Designing a nanobody against a bacterial hemerythrin-like protein

The helical face of this bacterial hemerythrin-like domain-containing protein poses a problem of mixed chemistry. Aromatic and aliphatic side chains lie among glutamates, amides and basic groups, so a binder has to cover greasy surface without stripping water from polar atoms and leaving them unpartnered.

Target sequence: MGKIIWSSAYSVQSAFIDHQHQILVGIVNDFNQAIARGEGMKTAYSILNRLIQYAEQHFRDEEKLMEIARYPAEQLQAHIREHEKLTEDIFRHGENWHSYGKEALPEIGRFLKEWLLDHILTSDMKYSKYVANVDDAFLSVR

Starting nanobody: QVQLVESGGGLVQPGRSLRLSCAASGYTVRDYWMAWYRQAPGKQRELVASITGGGTTHYADSVKGRFTISRDNGKNTVYLQMNSLKPEDTAVYYCNVFLGGYWGQGTQVTVSS

Co-folded model of the target and the binder:
């Protein structure tokens, strides 16, 4: 499983959000590296839990930033639905885990890598011009 | 040693409610995604409800609007409130960390007239 290498092409023009995206990329890389090394299910679970917990905070921050930047309401709701779908899809992958054990982990890892990159490069890029000038001070009230 | 103990199951009539509890010991659930699963006789186990460390919840389509998962981190306990129960909800219900291997003994829920 190939490692995600951060690139300026992933920037959404917010240093705050770009930093969070880099952390998410790092956690996804940790997950897939643990699988490639043959580390056990306990290690994979721990990293996945860390990813999900960080993603929740990231999604909340991202959605708030988009709202303050006046991203159009209908498009913001579609973006929120994409975030909600991620946890639903991870839930569905969990059924494969309980059926196939550790053999399901590479598919979970591939799903997470593809989802994260596609989400950043398509959905997140749509808001970049709106957030480029948002004052970092708004983030202190979140 | 990690233990998860499910309780609150029973025999109830269709349309009634039950509340399941999952008490953890030797393990703190606060930061983990926790989930309820169920397995009916002759069927594969299915994921019913999950709750993240941050409190975000997700449900299988068959239980949306009827079941609510929640947590009390002070009691190290996860709950499943099951309303408007149907015969097809009959199963052994298990609590676990999501994608973890720490299974409890399960609690039987039987919905029958």
């Amino acid at each position: 499983m190939g490692k995600i290498i951060w690139s300026s092409a992933y920037s959404v023009q917010s240093a705050f959000i770009d930093h969070q995206h880099q952390i998410l990329v790092g956690i996804v890389n940790d997950f897939n590296q643990a699988i490639a090394r043959g580390e056990g299910m306990k290690t994979a679970y721990s990293i996945l839990n860390r990813l999900i917990q960080y993603a929740e905070q990231h999604f909340r921050d991202e959605e708030k930033l988009m709202e303050i930047a006046r991203y159009p309401a209908e498009q913001l709701q579609a973006h929120i639905r994409e975030h909600e779908k991620l946890t639903e899809d991870i839930f569905r992958h969990g059924e494969n885990w309980h059926s196939y054990g550790k053999e399901a982990l590479p598919e979970i890892g591939r799903f997470l890598k593809e989802w994260l990159l596609d989400h950043i490069l398509t959905s997140d890029m749509k808001y970049s011009k709106y957030v480029a000038n948002v004052d970092d001070a708004f983030l202190s009230v979140r | 040693q990690v233990q998860l103990v499910e309780s609150g199951g029973g025999l109830v009539q269709p349309g009634r409610s039950l509340r399941l509890s999952c008490a953890a010991s030797g393990y703190t659930v606060r930061d983990y995604w926790m989930a309820w699963y169920r397995q009916a006789p002759g069927k594969q186990r299915e994921l019913v409800a999950s709750i993240t460390g941050g409190g975000t919840t997700h449900y299988a389509d068959s239980v949306k609007g009827r079941f609510t998962i929640s947590r009390d981190n002070g009691k190290n306990t996860v709950y499943l409130q099951m309303n408007s129960l149907k015969p097809e909800d009959t199963a052994v219900y298990y609590c676990n960390v999501f994608l973890g291997g720490y299974w409890g003994q399960g609690t039987q829920v039987t919905v029958s007239s």

Every structure here is computed rather than measured, as is every verdict on whether a mutation helps, harms or leaves binding alone. Each mutation is made in the working design, meaning the best one so far. Residues are numbered sequentially along each chain, not by an antibody scheme, and the nanobody's variable loops are called CDR1, CDR2 and CDR3.

1. T52→Y, in CDR2, is predicted to bind worse than the starting design. Threonine lies against the target's E56 and hydrogen-bonds to it, whereas the tyrosine design cannot be placed on the target reliably. The ring may be too large for this spot, though there are no trustworthy new contacts to confirm that. T52 stays.

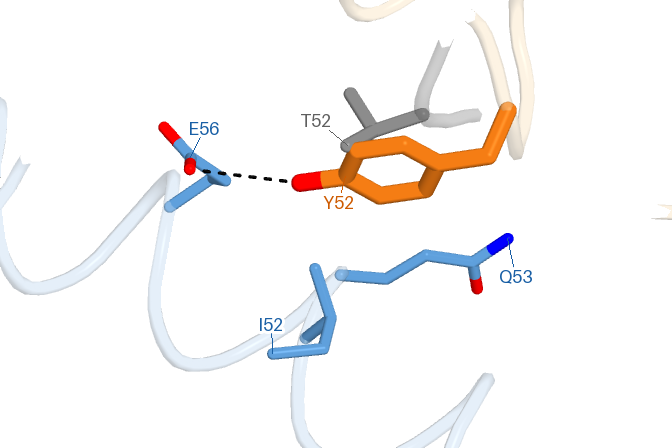
T52→Y near target I52, Q53 and E56, with the old side chain in gray, the new one in orange and target residues in blue. Dashes in these pictures mark polar contacts in a single prediction; only those that persist from model to model count as bonds in the text.

2. G54→Q, also in CDR2, leaves predicted binding essentially unchanged. Glycine's backbone hydrogen bond to target E56 gives way to packing against that residue and a hydrogen bond to target Q57. Elsewhere, binder H58 gains target F91, while binder Y32 loses target N49 and binder L47 loses its backbone bond to target E95. The gains and losses plausibly cancel, and glycine is kept.

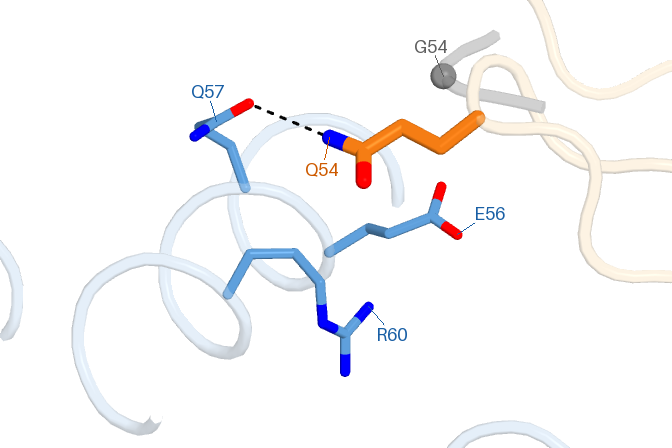
G54→Q beside target E56, Q57 and R60.

3. With Y27→P in CDR1, the nanobody is predicted to bind no better and no worse. Neither residue makes lasting contact with the target, which may explain why so drastic a substitution is tolerated. Binder H58 again picks up target F91, but the mutation is not carried forward.

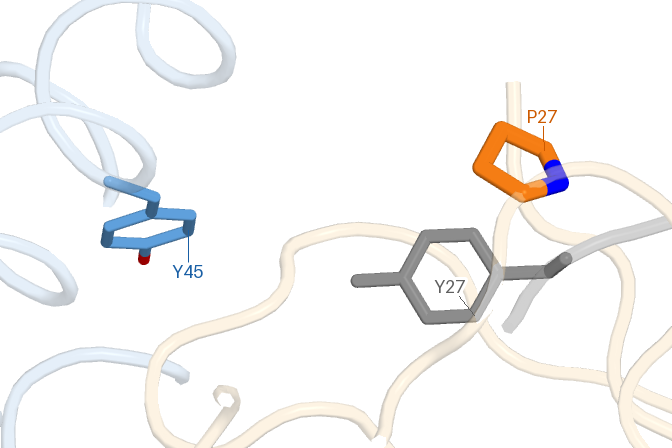
Y27→P shown with target Y45.

4. The CDR2 mutation G53→F is predicted to bind far better. Glycine only grazes target E56, while the phenyl ring lies against target I52 and Q53, probably covering surface that was left open. The nanobody also settles differently: its L47, T52 and H58 gain contact with target G94, T87 and F91, respectively. Binder L47 loses its backbone bond to target E95, and binder F98 and W103 leave target G94 and H98. The benefit may come from both the ring and the repositioning. This becomes the working design.

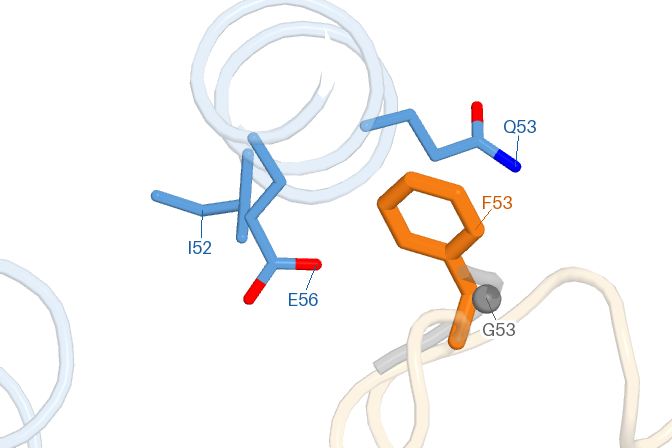
G53→F with target I52, Q53 and E56.

5. Y32→H, in CDR1, is predicted to bind about as well as the new working design. Tyrosine rests against target N49, whereas the smaller histidine finds no regular partner; meanwhile binder Y37 gains contact with target H98. The tyrosine's contact therefore seems to matter little, although Y32 is retained.

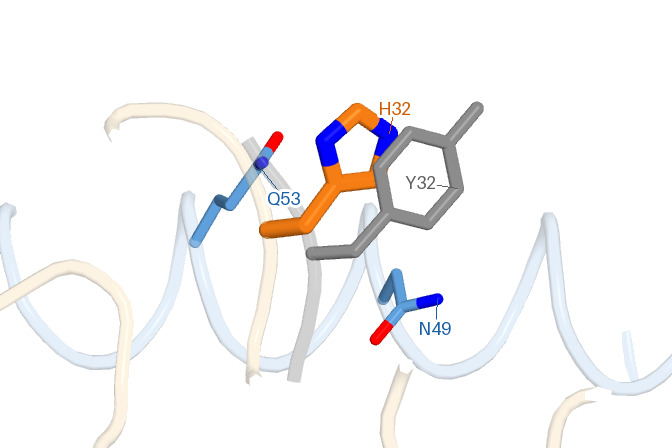
Y32→H alongside target N49 and Q53.

6. Making V97→D in CDR3 gives a design predicted to bind worse. Neither side chain engages the target consistently, so the contacts do not explain the result. One possibility is that a charge in place of a nonpolar group unsettles the base of the loop. Valine remains.

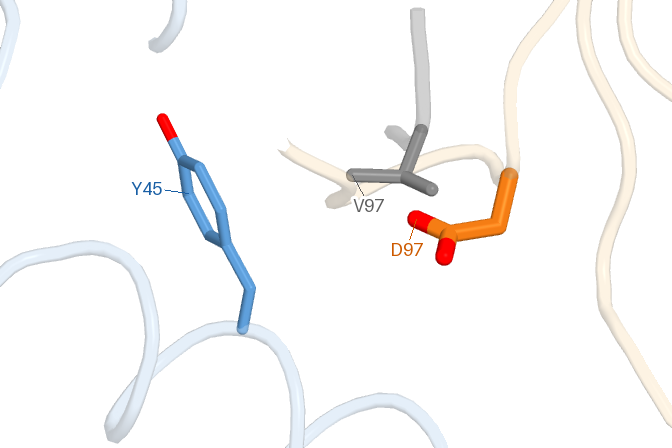
V97→D shown with target Y45.

7. W33→L, in CDR1, is predicted to bind far worse. Tryptophan spans target I52, T87 and I90, and its backbone hydrogen-bonds to target N49. Leucine gives up all of these and touches target F91 instead, while binder F98 regains target G94. A small branched side chain apparently cannot cover the patch that the broad indole does, and the mutation is dropped.

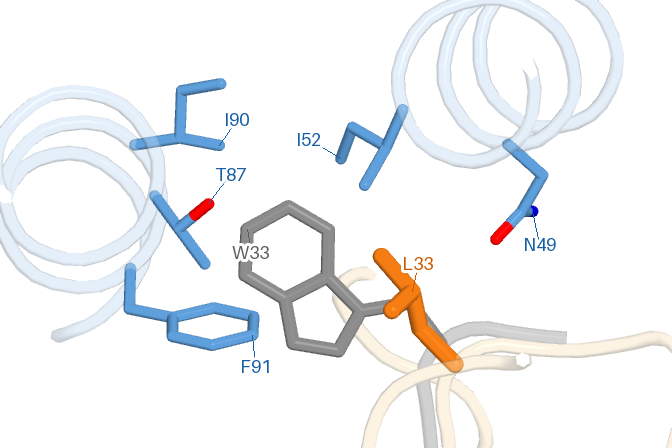
W33→L among target N49, I52, T87, I90 and F91.

8. At the same position, W33→V is also predicted to bind much worse. Valine preserves the backbone bond to target N49 and the contact with I52, but misses T87 and I90. Binder Y59 also loses a backbone bond to target R92. Since both replacements forfeit target T87 and I90, tryptophan's reach to them looks important, and W33 stays.

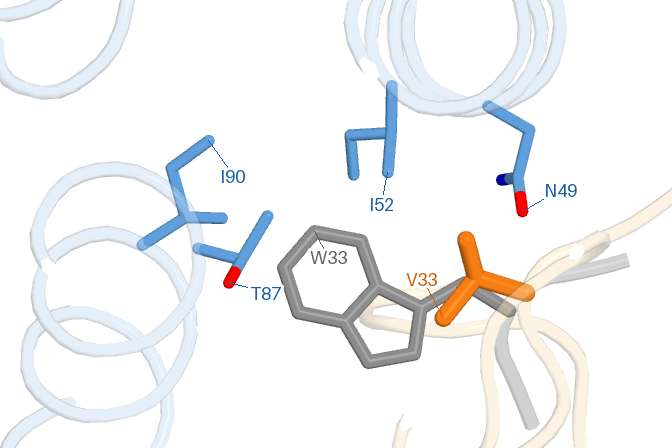
W33→V with target N49, I52, T87 and I90.

9. The design carrying T56→L in CDR2 is predicted to bind better. Threonine only brushes target E56 and T87, whereas leucine settles against target E84. A hydrogen bond also appears between binder Q44 and target S99. Glutamate has methylene groups behind its charged tip, and these may offer leucine a nonpolar resting place. L56 joins F53 in the working design.

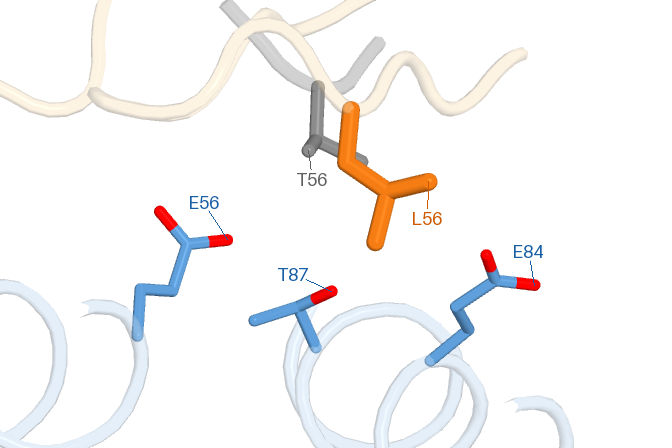
T56→L near target E56, E84 and T87.

10. L56→M makes no appreciable difference to predicted binding. Methionine leans on target E84 just as leucine does, suggesting that this contact depends more on nonpolar reach than on exact shape. The working design keeps leucine.

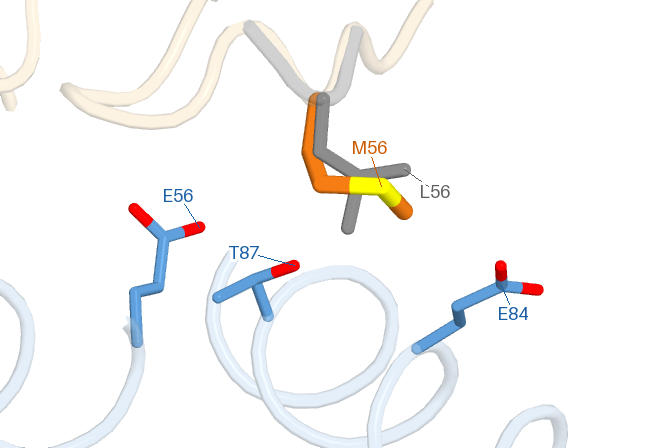
L56→M beside target E56, E84 and T87.

11. For Y59→W, at the end of CDR2, predicted binding holds level. Tyrosine makes only glancing contact with target F91, and the tryptophan forms a backbone hydrogen bond to target R92. That bond does not use the indole, so the larger ring seems to add little of its own. Y59 is kept.

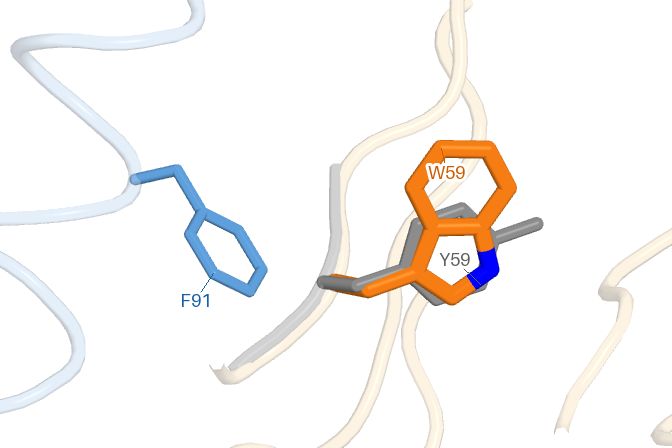
Y59→W shown with target F91.

12. L99→F, in CDR3, is predicted to bind better. Leucine contacts target Y45, L48 and W97; phenylalanine keeps Y45 and L48, trades W97 for I90 and H98, and adds a backbone hydrogen bond to target N49. Binder L47 and F98 gain backbone bonds to target E95 and H98, respectively. Against this, binder Q44 and L47 lose target S99 and G94, and binder E46 approaches the similarly negative target E95. The ring's fit and the new bonds seem to outweigh those costs, and F99 enters the working design.

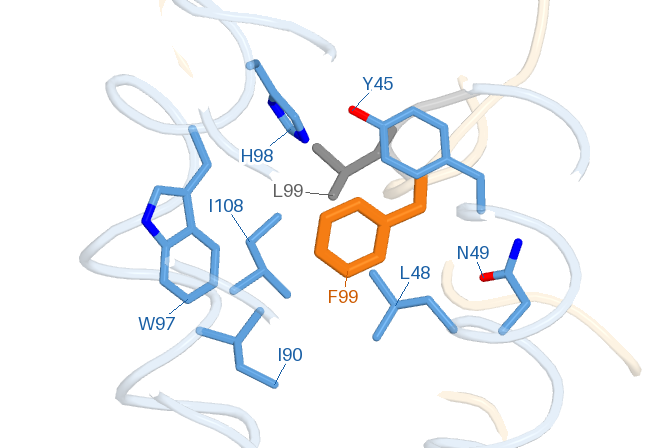
L99→F among target Y45, L48, N49, I90, W97 and H98.

13. With S50→T in CDR2, the nanobody is predicted to bind worse. Both residues sit against target F91, so the contacts offer no clear cause. Threonine's extra methyl group may crowd a closely fitted spot. Serine stays.

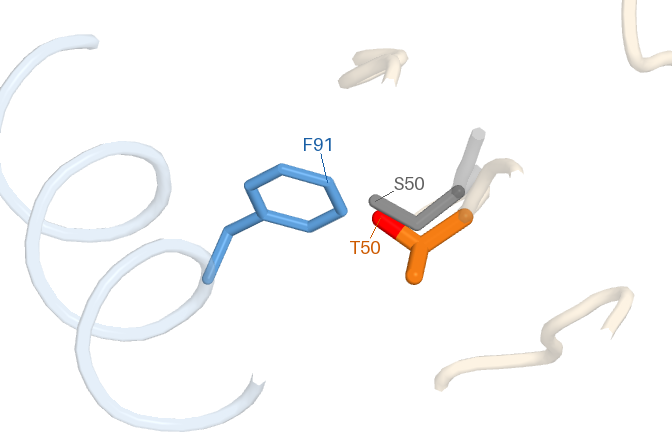
S50→T next to target F91.

14. H58→R, in CDR2, yields a design predicted to bind far worse. Histidine hydrogen-bonds to target T87 and nestles against T87, E88 and F91. Arginine retains target E88 and F91 but leaves T87, bonding to the backbone of target E84 instead. Binder Y32 gains target N49, while binder F98 loses its packing against target H98 and binder F99 its bond to target N49. A compact ring seems to suit this site better than a long cation, despite the nearby glutamates. H58 is retained.

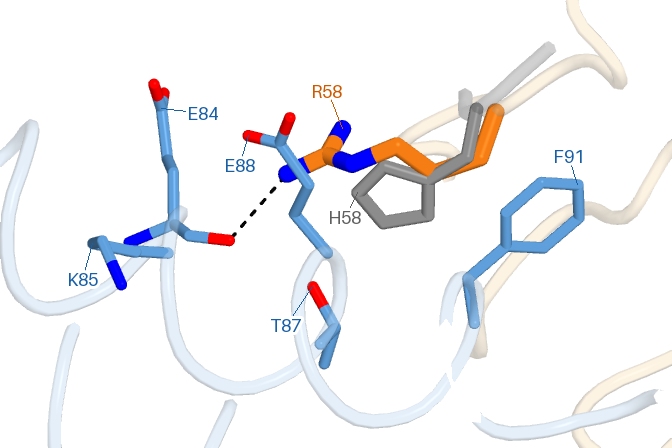
H58→R with target E84, K85, T87, E88 and F91.

15. F53→L is predicted to bind much worse than the working design. By now phenylalanine covers target N49, I52 and Q53, with a backbone bond to E56. Leucine keeps that bond and touches target Q53 and E56, but loses N49 and I52. Elsewhere, binder F99 gains target I52 and W97, binder F98 stops packing against target H98, and target E95 loses both its bond to binder L47 and its proximity to binder E46. Hydrophobicity alone appears insufficient without a flat ring, so F53 stays.

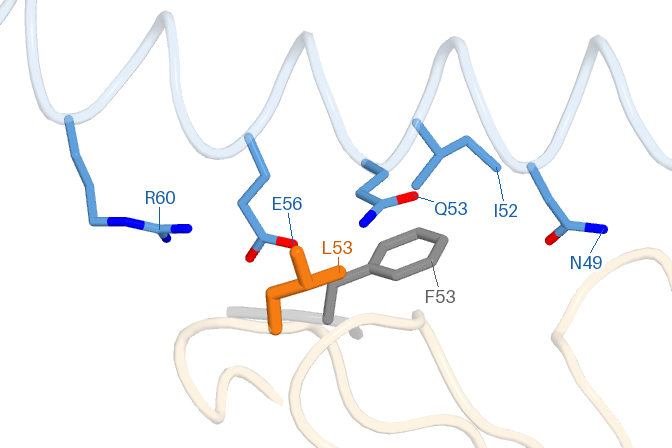
F53→L near target N49, I52, Q53, E56 and R60.

16. Y102→F, in CDR3, is neutral for predicted binding. Tyrosine skims target K42, and phenylalanine has no persistent partner. The hydroxyl probably contributes little at this edge of the interface, and the mutation is not adopted.

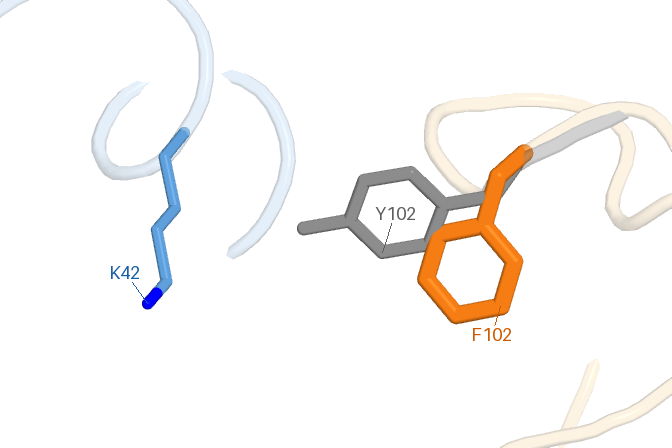
Y102→F shown with target K42.

17. The CDR2 mutation L56→W is predicted to bind about equally well. Tryptophan keeps leucine's contact with target E84 and extends to target E56, F59 and H83. A wider footprint need not help: the cost of shielding polar groups from water may offset the added packing. Leucine remains.

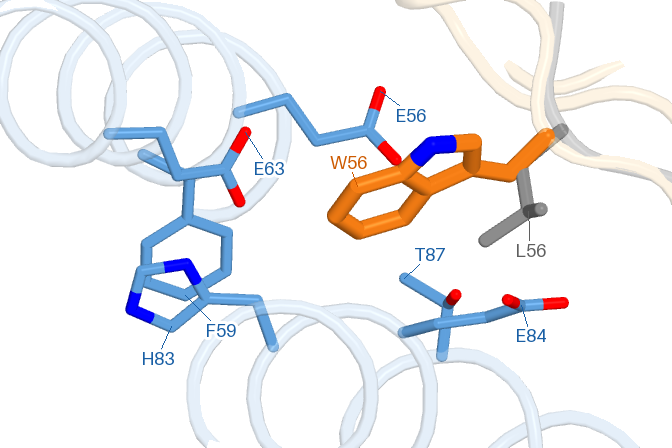
L56→W among target E56, F59, H83 and E84.

18. F53→Y leaves predicted binding much as it is. Tyrosine preserves the ring's contacts with target N49, I52 and Q53 and the backbone bond to E56, and adds hydrogen bonds to the side chain and backbone of target N49. These may merely replace bonds to water, leaving the shared aromatic ring as the likely useful feature. F53 is kept.

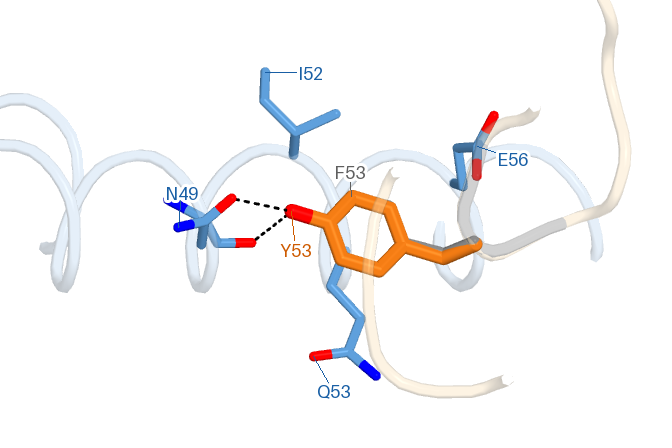
F53→Y beside target N49, I52, Q53 and E56.

The best design overall is design 12, which carries G53→F, T56→L and L99→F. It is predicted to bind far better than the starting nanobody, and its interface is modelled with confidence.

Final sequence: QVQLVESGGGLVQPGRSLRLSCAASGYTVRDYWMAWYRQAPGKQRELVASITFGGLTHYADSVKGRFTISRDNGKNTVYLQMNSLKPEDTAVYYCNVFFGGYWGQGTQVTVSS

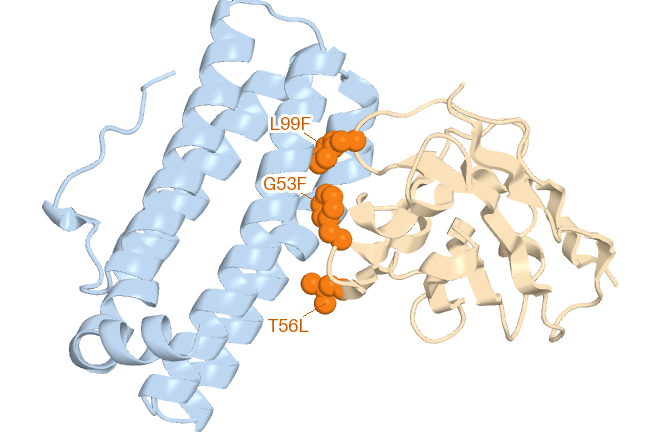
The whole final complex, with the target in pale blue, the binder in pale orange and the side chains that differ from the start as orange spheres.

Against this target, the predictions favor rings laid across the helices. Binder W33 covers target I52, T87 and I90, and an aromatic residue at binder position 53, either phenylalanine or tyrosine, covers target N49, I52 and Q53. At binder position 99, phenylalanine is preferred to leucine and meets target Y45, L48, I90 and H98. Binder H58 combines packing around target F91 with a hydrogen bond to target T87. Binder Y37, L47 and F98 also line the modelled interface, but their preferences are untested.

Around these rings, the predictions favor small polar residues at binder S50 and T52, the latter joining the CDR2 backbone in hydrogen-bonding to target E56. Binder position 56 does best with a nonpolar side chain long enough to reach target E84, and leucine, methionine and tryptophan serve similarly. The mutations tried at binder positions 27, 32, 54, 59 and 102 make little predicted difference. The changes to avoid in the binder, on this computed evidence, are aliphatic replacements for the rings at 33 and 53, extra bulk at 50 or 52, arginine at 58 and aspartate at 97.